# Reading a Nanobody Interface on an Archaeal Triosephosphate Isomerase

## The target and its site

The target is triosephosphate isomerase from a Thermoproteota archaeon, an enzyme of glycolysis that interconverts two three-carbon sugar phosphates. The binder is a nanobody, whose loops CDR1, CDR2 and CDR3 make the contacts.

Target sequence: MKVYPNSIGKRALDIARSAEKVSEETGVRVVLCPPHTELYRVSSSTSAPCWAQSADAVELGAHTGAVPLEAALEAGAKGVLLNHSEKPLRIWELAYLAEKAKVLKLETCVCANSLQSVSACIGVKPSYIAYEPPELIGGDISVTKAKPDIVQEAVNLVRSKDPDIAVLCGAGVKKAEDVSKAIELGTVGVLVASGVVASRDPYTKLMELAGGATKPL

Starting binder, the first baseline: QVQLVESGGGSVQAGGSLRLSCVASGDPFRILTAGWFRQAPGKEREGVAALLVVPKITYYADSVKGRFTVSLDNAKNTVYLQMNSLKPEDTALYYCAARRIYIYGPLKEKFYAYWGQGTQVTVSA

Modelled complex:
């Protein structure tokens, strides 16, 4: 959900309830990544699974303004998004957070922006690696149309090295067919932000995207 | 299509253990959710345990937490349910189910597309 105007306050709950309704109607798992200030409200008010948008690589203690994984867990997170292009992490921070998340039984989704980054993130042993090429972020062309071979190669690379890591892709995903193509290429799903959060009707947009996930390929 | 075959059912005394197996055949490629359900006589079928196949996230009904473990053998296309500390109330027909997507609320049977025939588990006092 990032920190768009629609992703805070009552509006964040409206999006979360739309996602919950879509999941109840379609069976498609929709995970929300609300801003840290909204995490508890969304997770306690809906049945939708939530991931924290980020976490800090710190132990509990004197860390003014930090968000440790324990705090995200206490707020109701089921996982964490790490190394998004808007909040990149150093490799030792990724390793620390991934290992700690396993102890806390939190899912981890590590973002990668190239095949080399995908390859490097395998050693972190996250639950998911999300491929998002930076040149497509915020654009009108889906990663599944612009770079289908690279998405496939990322899936094959991860599967060959560690079959317990799932692959997601993102950037420019806007239509049901983009989701269907992502799944055809071997991902388990997609990352979407502005296409849903900025939509006048998040429910209808999510229903469309969920339809792409359930179509026969 | 995917075909699911359960095995490993039987009779056991309370406190005993059983291991159920569910072998997927046909076209099992891209199964992403697997689940175990049970139906006792005169009762509705209920979810027992479920697994998101990768990255292997597990879910359990409260009544079986700590006693049952769901696991996967990718090489054999087989999902297991290890049942320990069995109680007479665990007596039921146990079903394996699957879907090609991650299921929201995977202990609910509504969204599963493929089902096995069931294997009987009987726990005597």
């Amino acid at each position: 959900m990032k920190v768009y105007p629609n992703s805070i306050g009552k509006r964040a709950l409206d999006i979360a309830r739309s996602a919950e309704k879509v999941s109840e109607e379609t069976g498609v798992r929709v995970v929300l990544c609300p801003p840290h200030t909204e995490l508890y409200r969304v997770s306690s008010s809906t049945s939708a699974p939530c991931w924290a948008q980020s976490a800090d690589a710190v132990e509990l203690g004197a860390h003014t303004g930090a968000v440790p994984l324990e705090a995200a867990l206490e707020a109701g997170a089921k996982g964490v998004l790490l190394n998004h292009s808007e909040k990149p992490l150093r490799i030792w921070e990724l390793a620390y957070l991934a290992e700690k998340a396993k102890v806390l039984k939190l899912e981890t989704c590590v973002c990668a922006n190239s095949l080399q980054s995908v390859s490097a993130c395998i050693g972190v042993k996250p639950s998911y690696i999300a491929y998002e090429p930076p040149e497509l972020i915020g654009g009108d062309i889906s990663v599944t149309k612009a770079k289908p071979d690279i998405v496939q190669e990322a899936v094959n690379l991860v599967r060959s090295k560690d079959p317990d890591i799932a692959v997601l892709c993102g950037a420019g995903v806007k239509k049901a067919e983009d989701v269907s193509k992502a799944i055809e290429l071997g991902t388990v799903g997609v990352l979407v932000a502005s296409g849903v959060v900025a939509s006048r009707d998040p429910y209808t947009k999510l229903m469309e995207l969920a339809g792409g996930a359930t179509k026969p390929l | 299509q995917v075909q699911l075959v359960e095995s490993g059912g039987g009779s056991v005394q309370a406190g005993g253990s059983l291991r159920l197996s569910c072998v997927a055949s046909g076209d099992p490629f891209r199964i992403l959710t697997a689940g175990w359900f049970r139906q006792a006589p005169g009762k509705e079928r209920e979810g027992v345990a479920a697994l998101l196949v990768v990255p292997k996230i597990t879910y359990y009904a409260d009544s079986v937490k700590g006693r049952f473990t769901v696991s996967l053998d990718n090489a054999k296309n087989t999902v297991y349910l290890q049942m320990n500390s069995l109680k007479p109330e665990d007596t039921a027909l146990y079903y394996c189910a699957a879907r090609r997507i991650y299921i929201y609320g995977p202990l609910k049977e509504k969204f599963y597309a493929y089902w096995g025939q069931g294997t009987q588990v009987t726990v005597s006092a």

Residues are numbered sequentially along each chain. Nothing here is measured in a laboratory: the structures and the binding outcomes are all computed predictions.

The site on the target mixes characters. Glu24 and Asp164 are acidic, Arg29 is basic, Val188 is greasy, and Gly27 and Ser47 lie in loops. Each question below proposes a variant of the current baseline; try a guess before reading on.

## CDR3 and the Gly27 loop

Q: Binder Tyr104 sits in CDR3. What does the swap Y104T do?

A: The variant ranks worse, so the baseline stays. Binder Tyr104 packs on target Ser23, Glu24, Gly27 and Pro49 and hydrogen-bonds to Ser47. Thr104 keeps the backbone-to-backbone hydrogen bond with Gly27 but packs only on Ser23 and Gly27. Threonine is probably too small to cover the rest.

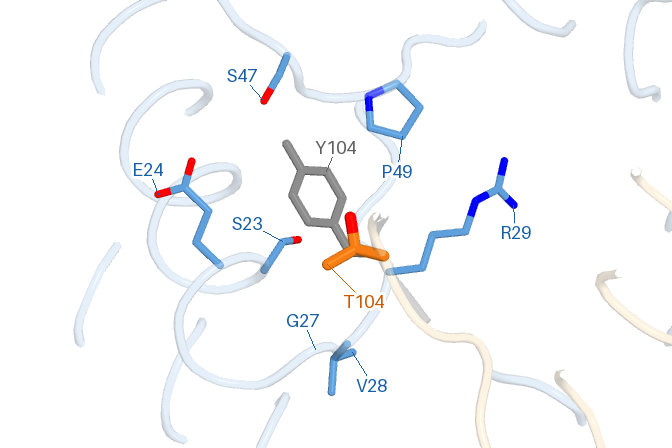
Close-up of Y104T, with the old side chain gray, the new one orange and target residues including Ser23, Glu24, Gly27 and Pro49 blue. Throughout, dashed lines are the polar contacts of just the one model drawn; the text follows the consensus of the predictions, so the two can differ.

Q: Binder Ile101 is also in CDR3. How does I101P fare?

A: It is far inferior by the score, and the baseline is kept. Ile101 only grazes target Gly27, Val28, Ala213 and Thr214, and the variant's predicted placement is too uncertain to read contacts from. Proline's rigid ring may disturb the loop, but the contacts cannot confirm it.

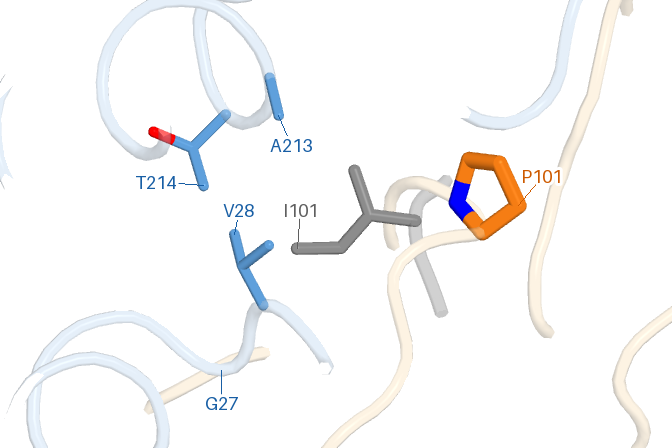
Close-up of I101P near target Gly27, Val28, Ala213 and Thr214.

## CDR1 and Val188

Q: Binder Leu32 lies in CDR1. What follows from L32N?

A: This variant ranks far worse and is dropped. Leu32 packs on target Val188; with Asn32, the model offers no dependable placement. A polar side chain is likely a poor partner for greasy valine.

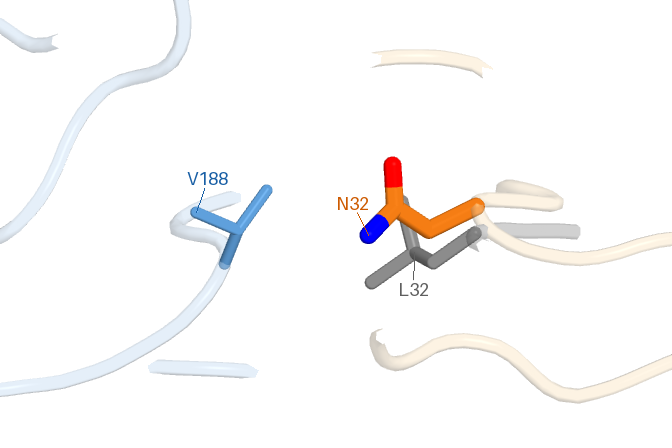
Close-up of L32N beside target Val188.

Q: Now two swaps arrive together, L32Y in CDR1 and Y102F in CDR3. Where does the pair land?

A: By the score the pair is far inferior, and the baseline is unchanged. Leu32 packs on target Val188, while binder Tyr102 packs on Arg29, Tyr128 and Val188. The variant's pose is not reliable enough to show what replaces those contacts, and the pairing hides which swap does the harm.

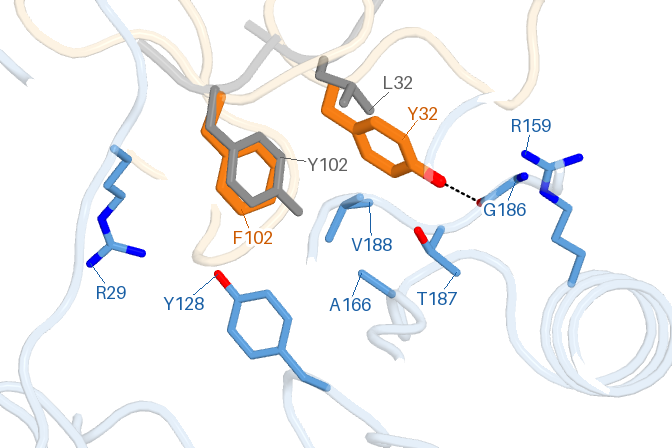
Close-up of L32Y and Y102F near target Arg29, Tyr128 and Val188.

## CDR2 and CDR3, with CDR1

Q: Y59I in CDR2 is combined with I103V in CDR3. Does the variant gain or lose?

A: It loses heavily, ranking far worse, and the baseline remains. Binder Tyr59 has only a light contact with target Arg29, and Ile103 a light one with Gly27. Such small contacts do not explain so large a drop, and the variant's own placement is too doubtful to help.

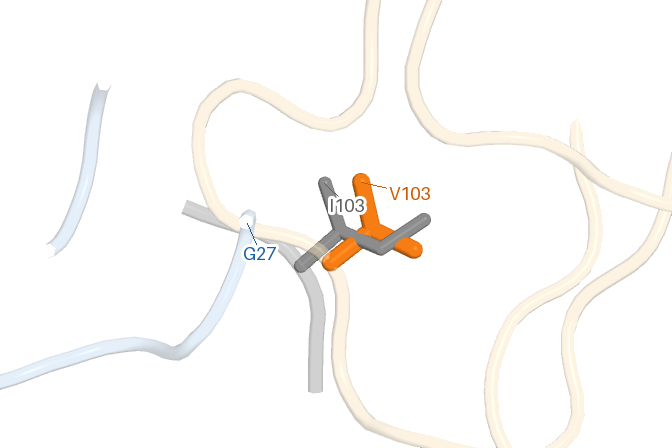
Close-up of I103V near target Gly27.

Q: What happens when Y104R and K110E, both in CDR3, are made together?

A: The variant is inferior by a wide margin, so the baseline stands. It gives up Tyr104, with its packing around target Gly27 and its hydrogen bonds to Ser47, and Lys110, which sits lightly against Glu24. No confident new contacts can be read. Placing acidic Glu110 near acidic Glu24 plausibly hurts, though Y104R may share the blame.

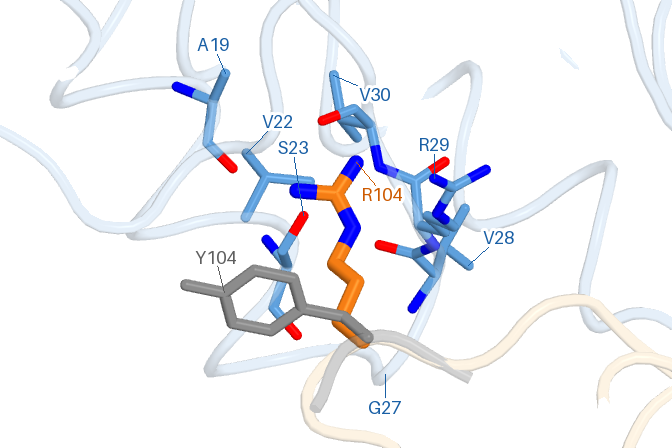
Close-up of Y104R, with the variant laid onto the baseline's pose, near target Ser23, Gly27, Val28 and Arg29.

Q: L32I in CDR1 joins K56G in CDR2. What is the result?

A: It ranks far worse and is not carried forward. In the baseline, Leu32 packs on target Val188 and binder Lys56 forms a salt bridge with Asp164. The new pose is unreliable, but glycine has no charge with which to keep that bridge, a likely cost. Whether Ile32 also hurts stays open.

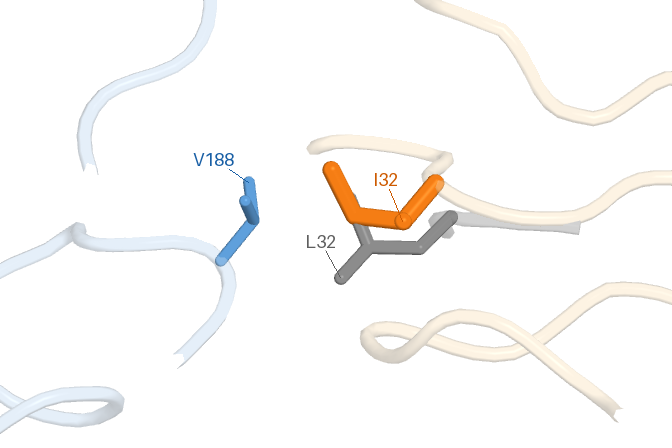
Close-up of L32I beside target Val188.

Q: And L32P, alone in CDR1?

A: Far inferior by the score; the baseline holds. Leu32's packing on target Val188 has no readable successor, because the variant's predicted placement is not trustworthy. Proline is smaller and stiffer than leucine, so it may fill this spot poorly.

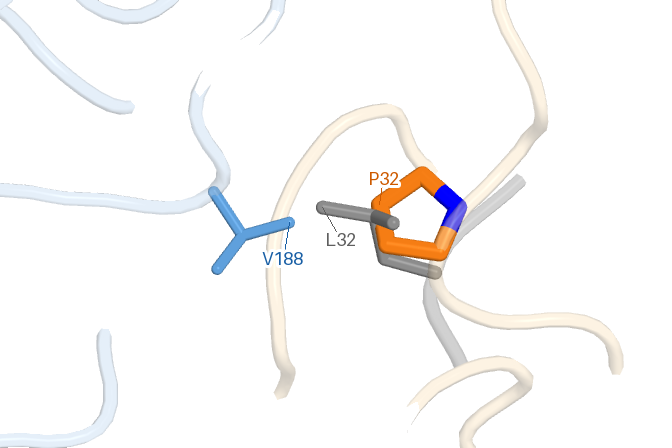
Close-up of L32P beside target Val188.

## CDR3 and CDR1 together

Q: I101T and Y104A, both in CDR3, are swapped at once. How does the variant compare?

A: It ranks about level with the baseline, which is retained. Thr101 lightly touches target Ile183 and Ala213. Ala104 keeps the backbone hydrogen bond with Gly27 and packs on Arg29, but loses tyrosine's other contacts, and binder Leu52 no longer packs on Arg29. These losses would suggest a drop, so the contacts do not explain the tie.

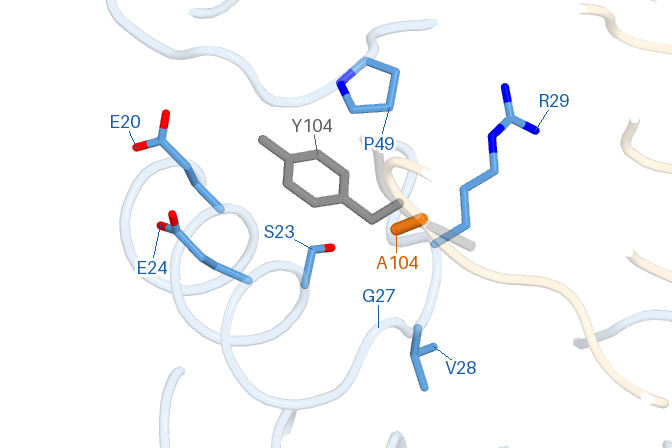
Close-up of Y104A near target Ser23, Glu24, Gly27, Arg29 and Pro49.

Q: Y102F and G105K are paired in CDR3. What do they do?

A: The variant ranks better and becomes the new baseline. Phe102 still packs on target Arg29 and Val188 and gains a backbone-to-backbone hydrogen bond with Arg29, though contact with Tyr128 goes. Lys105 lightly touches Ser47, where Gly105 had no steady contact, and binder Ile101 now packs on Thr214. Phenylalanine's less polar ring may suit Val188, but the two swaps cannot be credited separately.

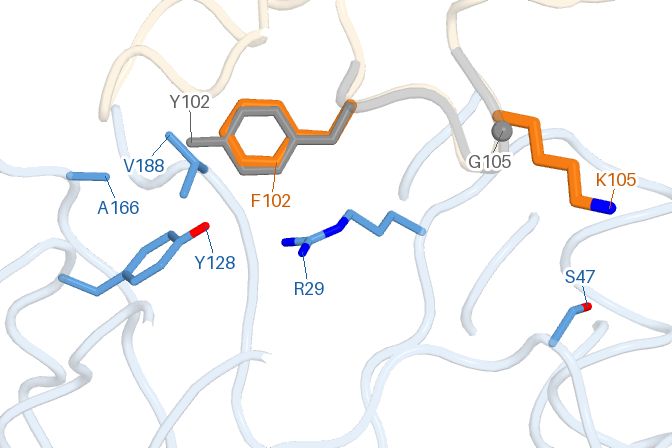
Close-up of Y102F and G105K near target Arg29, Ser47, Tyr128 and Val188.

Q: From this baseline, what does I101V in CDR3 do?

A: It is superior by the score and is carried forward. Ile101 packs on target Val28 and Thr214; Val101 packs on both and on Ala213. Elsewhere, binder Arg99 gains a hydrogen bond to the backbone of Thr26, Phe102 packs on Tyr128, and Lys110 forms a salt bridge with Glu24, while Phe111 loses Glu25 and Thr26. The slightly smaller greasy side chain probably fits better here.

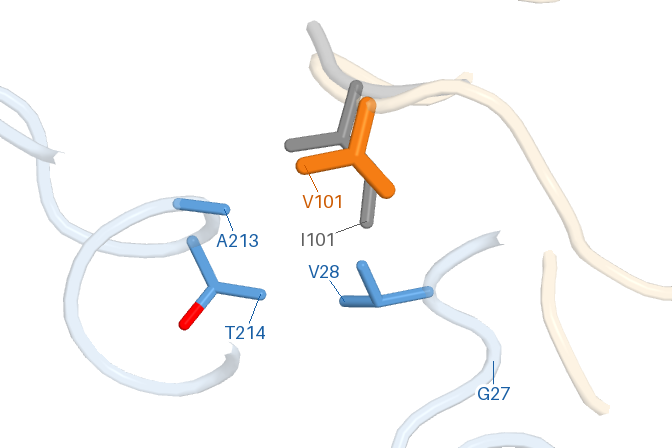
Close-up of I101V near target Gly27, Val28, Ala213 and Thr214.

Q: L32Y in CDR1 is now made by itself. What is its effect?

A: The variant ranks far worse, leaving the baseline in place. Tyr32 actually packs on target Val188, which Leu32 only grazes in this baseline. However, Arg99 loses its hydrogen bond to the backbone of Thr26, Val101 its packing on Thr214, and Phe102 its backbone hydrogen bond with Arg29. Tyrosine's extra bulk may upset these neighbors, even as binder Phe111 gains Glu25 and Thr26.

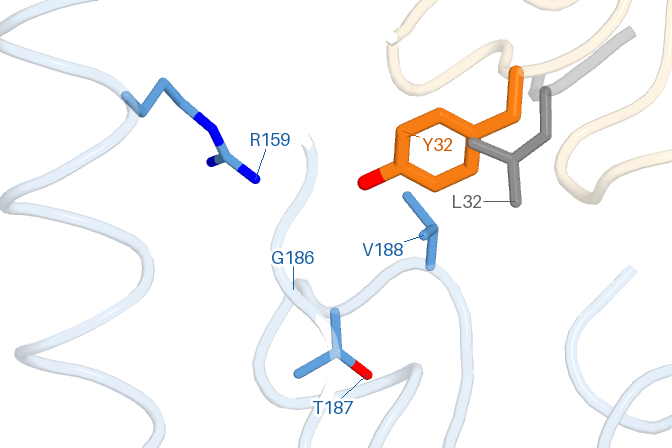
Close-up of L32Y near target Arg159, Gly186, Thr187 and Val188.

Q: What does K105T do in CDR3?

A: It is far inferior by the score and is set aside. Lys105 lies lightly against target Glu24 and Ser47, and the model cannot place the variant with confidence. Threonine has no positive charge to offer Glu24, a plausible part of the loss.

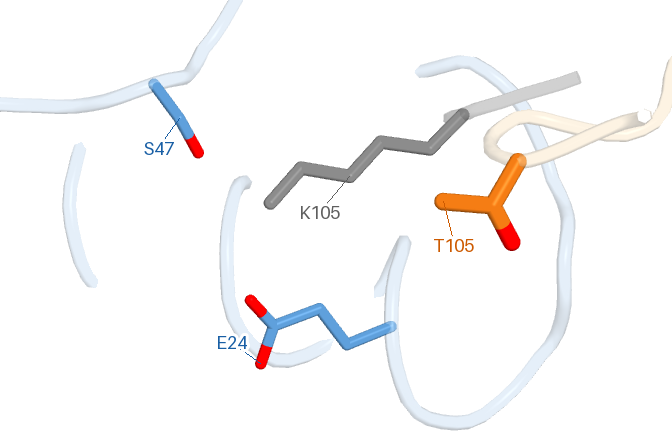
Close-up of K105T near target Glu24 and Ser47.

## CDR2 and CDR3 at Arg29 and Glu24

Q: L52Y in CDR2 is combined with K110R in CDR3. How does the variant rank?

A: It ranks better, and both swaps enter the baseline. Tyr52 keeps Leu52's packing on target Arg29 and adds a hydrogen bond to it. Arg110 keeps Lys110's salt bridge with Glu24 and adds a hydrogen bond to that residue's backbone. Binder Leu32 again packs on Val188, though Tyr104 no longer packs on Ser47. The added polar contacts likely help, but the swaps' shares are unknown.

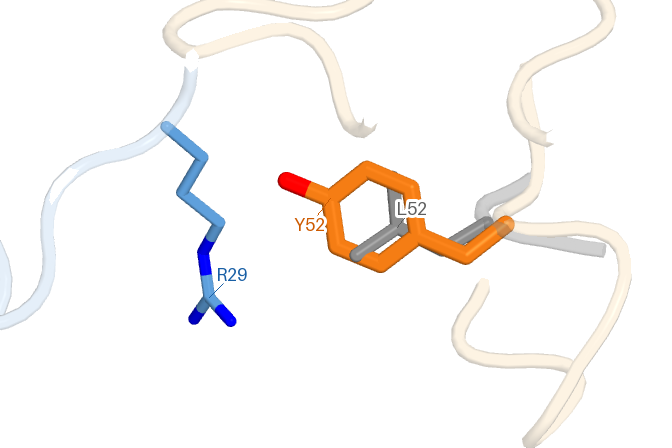
Close-up of L52Y beside target Arg29.

Q: Next come Y52F in CDR2 and F102K in CDR3. What is the outcome?

A: The pair is far inferior, so the baseline stays. Phe52 packs on target Arg29 but loses the hydrogen bond. Lys102 keeps Phe102's listed contacts with Arg29, Tyr128 and Val188, yet it brings a positive charge toward positive Arg29, which is probably unfavorable. Binder Lys56 also stops packing on Asp164, while Tyr104 regains Ser47. Neither swap can be blamed alone.

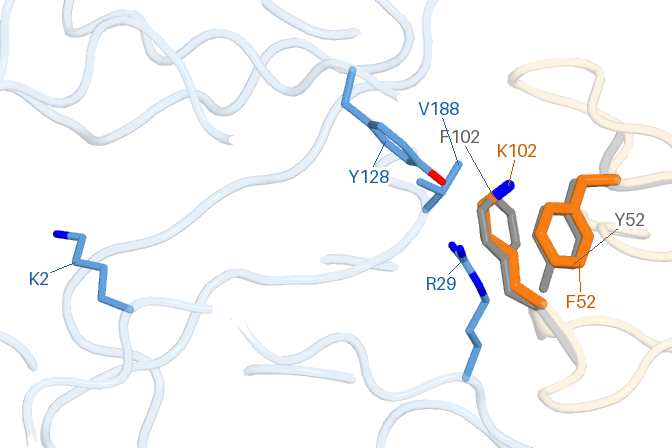
Close-up of Y52F and F102K near target Arg29, Tyr128 and Val188.

Q: How does I103Q in CDR3 compare?

A: It ranks worse and is not adopted. Gln103 still grazes target Gly27 but no longer Arg29. The larger changes lie elsewhere: Arg110 loses its salt bridge and hydrogen bond with Glu24, and Val101 its packing on Val28. Arg99 gains contact with Gly27, and Phe111 with Glu25. Losing the charge pairing at Glu24 likely outweighs those gains.

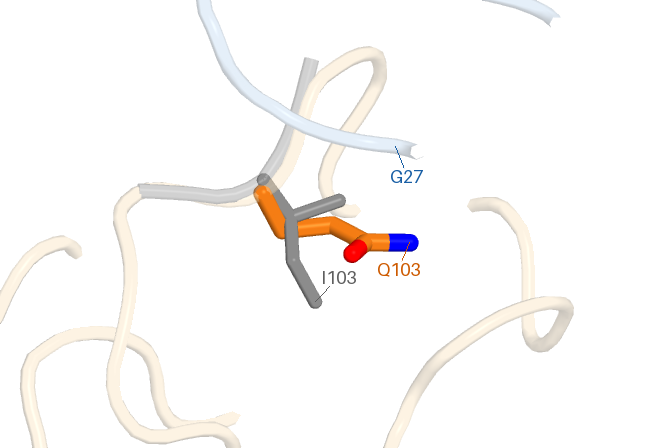
Close-up of I103Q near target Gly27.

Q: Finally, what do R110K and F111L, both in CDR3, do together?

A: The variant is inferior by the score, and the baseline is kept. Lys110 has no steady contact with the target, so Arg110's links to Glu24 vanish. Leu111 packs on Gly27 but not on Glu24, as Phe111 does, and binder Lys105 loses its salt bridge with Glu24. Weaker charge pairing at Glu24 is the likely cost, with the swaps' shares unresolved.

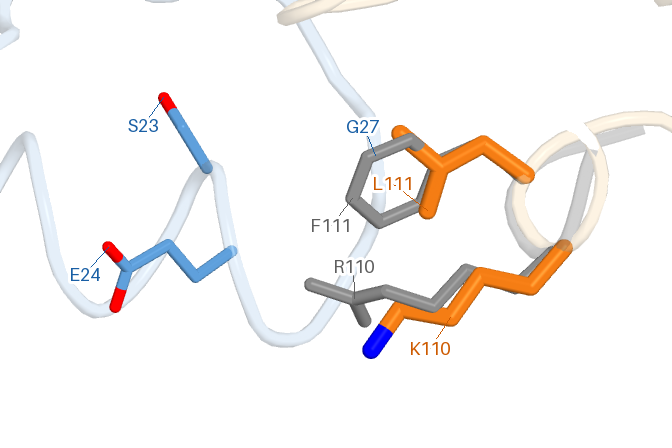
Close-up of R110K and F111L near target Ser23, Glu24 and Gly27.

## The whole interface

The overall best is the baseline carrying L52Y, I101V, Y102F, G105K and K110R. It ranks far better than the starting design, and its predicted interface is confident.

Final binder: QVQLVESGGGSVQAGGSLRLSCVASGDPFRILTAGWFRQAPGKEREGVAALYVVPKITYYADSVKGRFTVSLDNAKNTVYLQMNSLKPEDTALYYCAARRVFIYKPLKERFYAYWGQGTQVTVSA

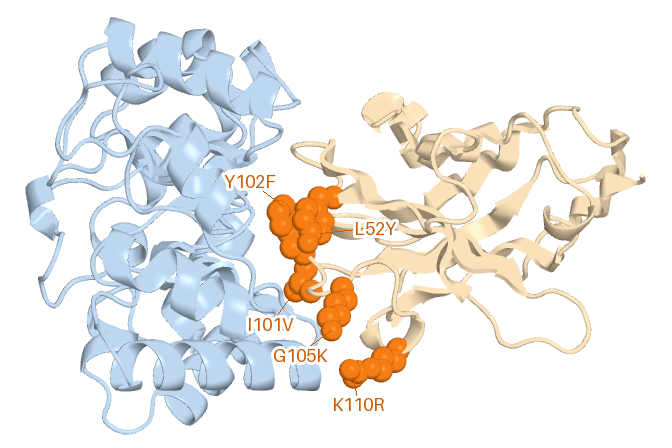
The whole final complex, target pale blue and binder pale orange, with side chains that differ from the start as orange spheres.

## What this target wants from a binder

The predictions favor a greasy CDR1 contact at Val188. Leucine at binder position 32 outranks asparagine, proline and tyrosine by a wide margin; isoleucine was tried only alongside K56G, so it remains unsettled.

In CDR2, they favor an aromatic residue at 52 that can also hydrogen-bond to Arg29, and a lysine at 56 to pair with Asp164, though both rest on paired swaps. Val54, Pro55 and Ile57 also pack on the target, but were never varied.

In CDR3, a compact greasy residue suits 101: valine outranks isoleucine, and proline does badly. Phenylalanine at 102 looks suitable against Arg29 and Val188, with lysine a doubtful choice. Tyrosine at 104 outranks threonine, but the tie involving alanine tempers its importance. Isoleucine at 103 is preferred to glutamine.

Around acidic Glu24, the predictions favor positive charge, with lysine at 105 and arginine at 110, beside aromatic Phe111. They advise against acidic residues facing Glu24, extra positive charge beside Arg29, and polar or bulkier replacements for Leu32.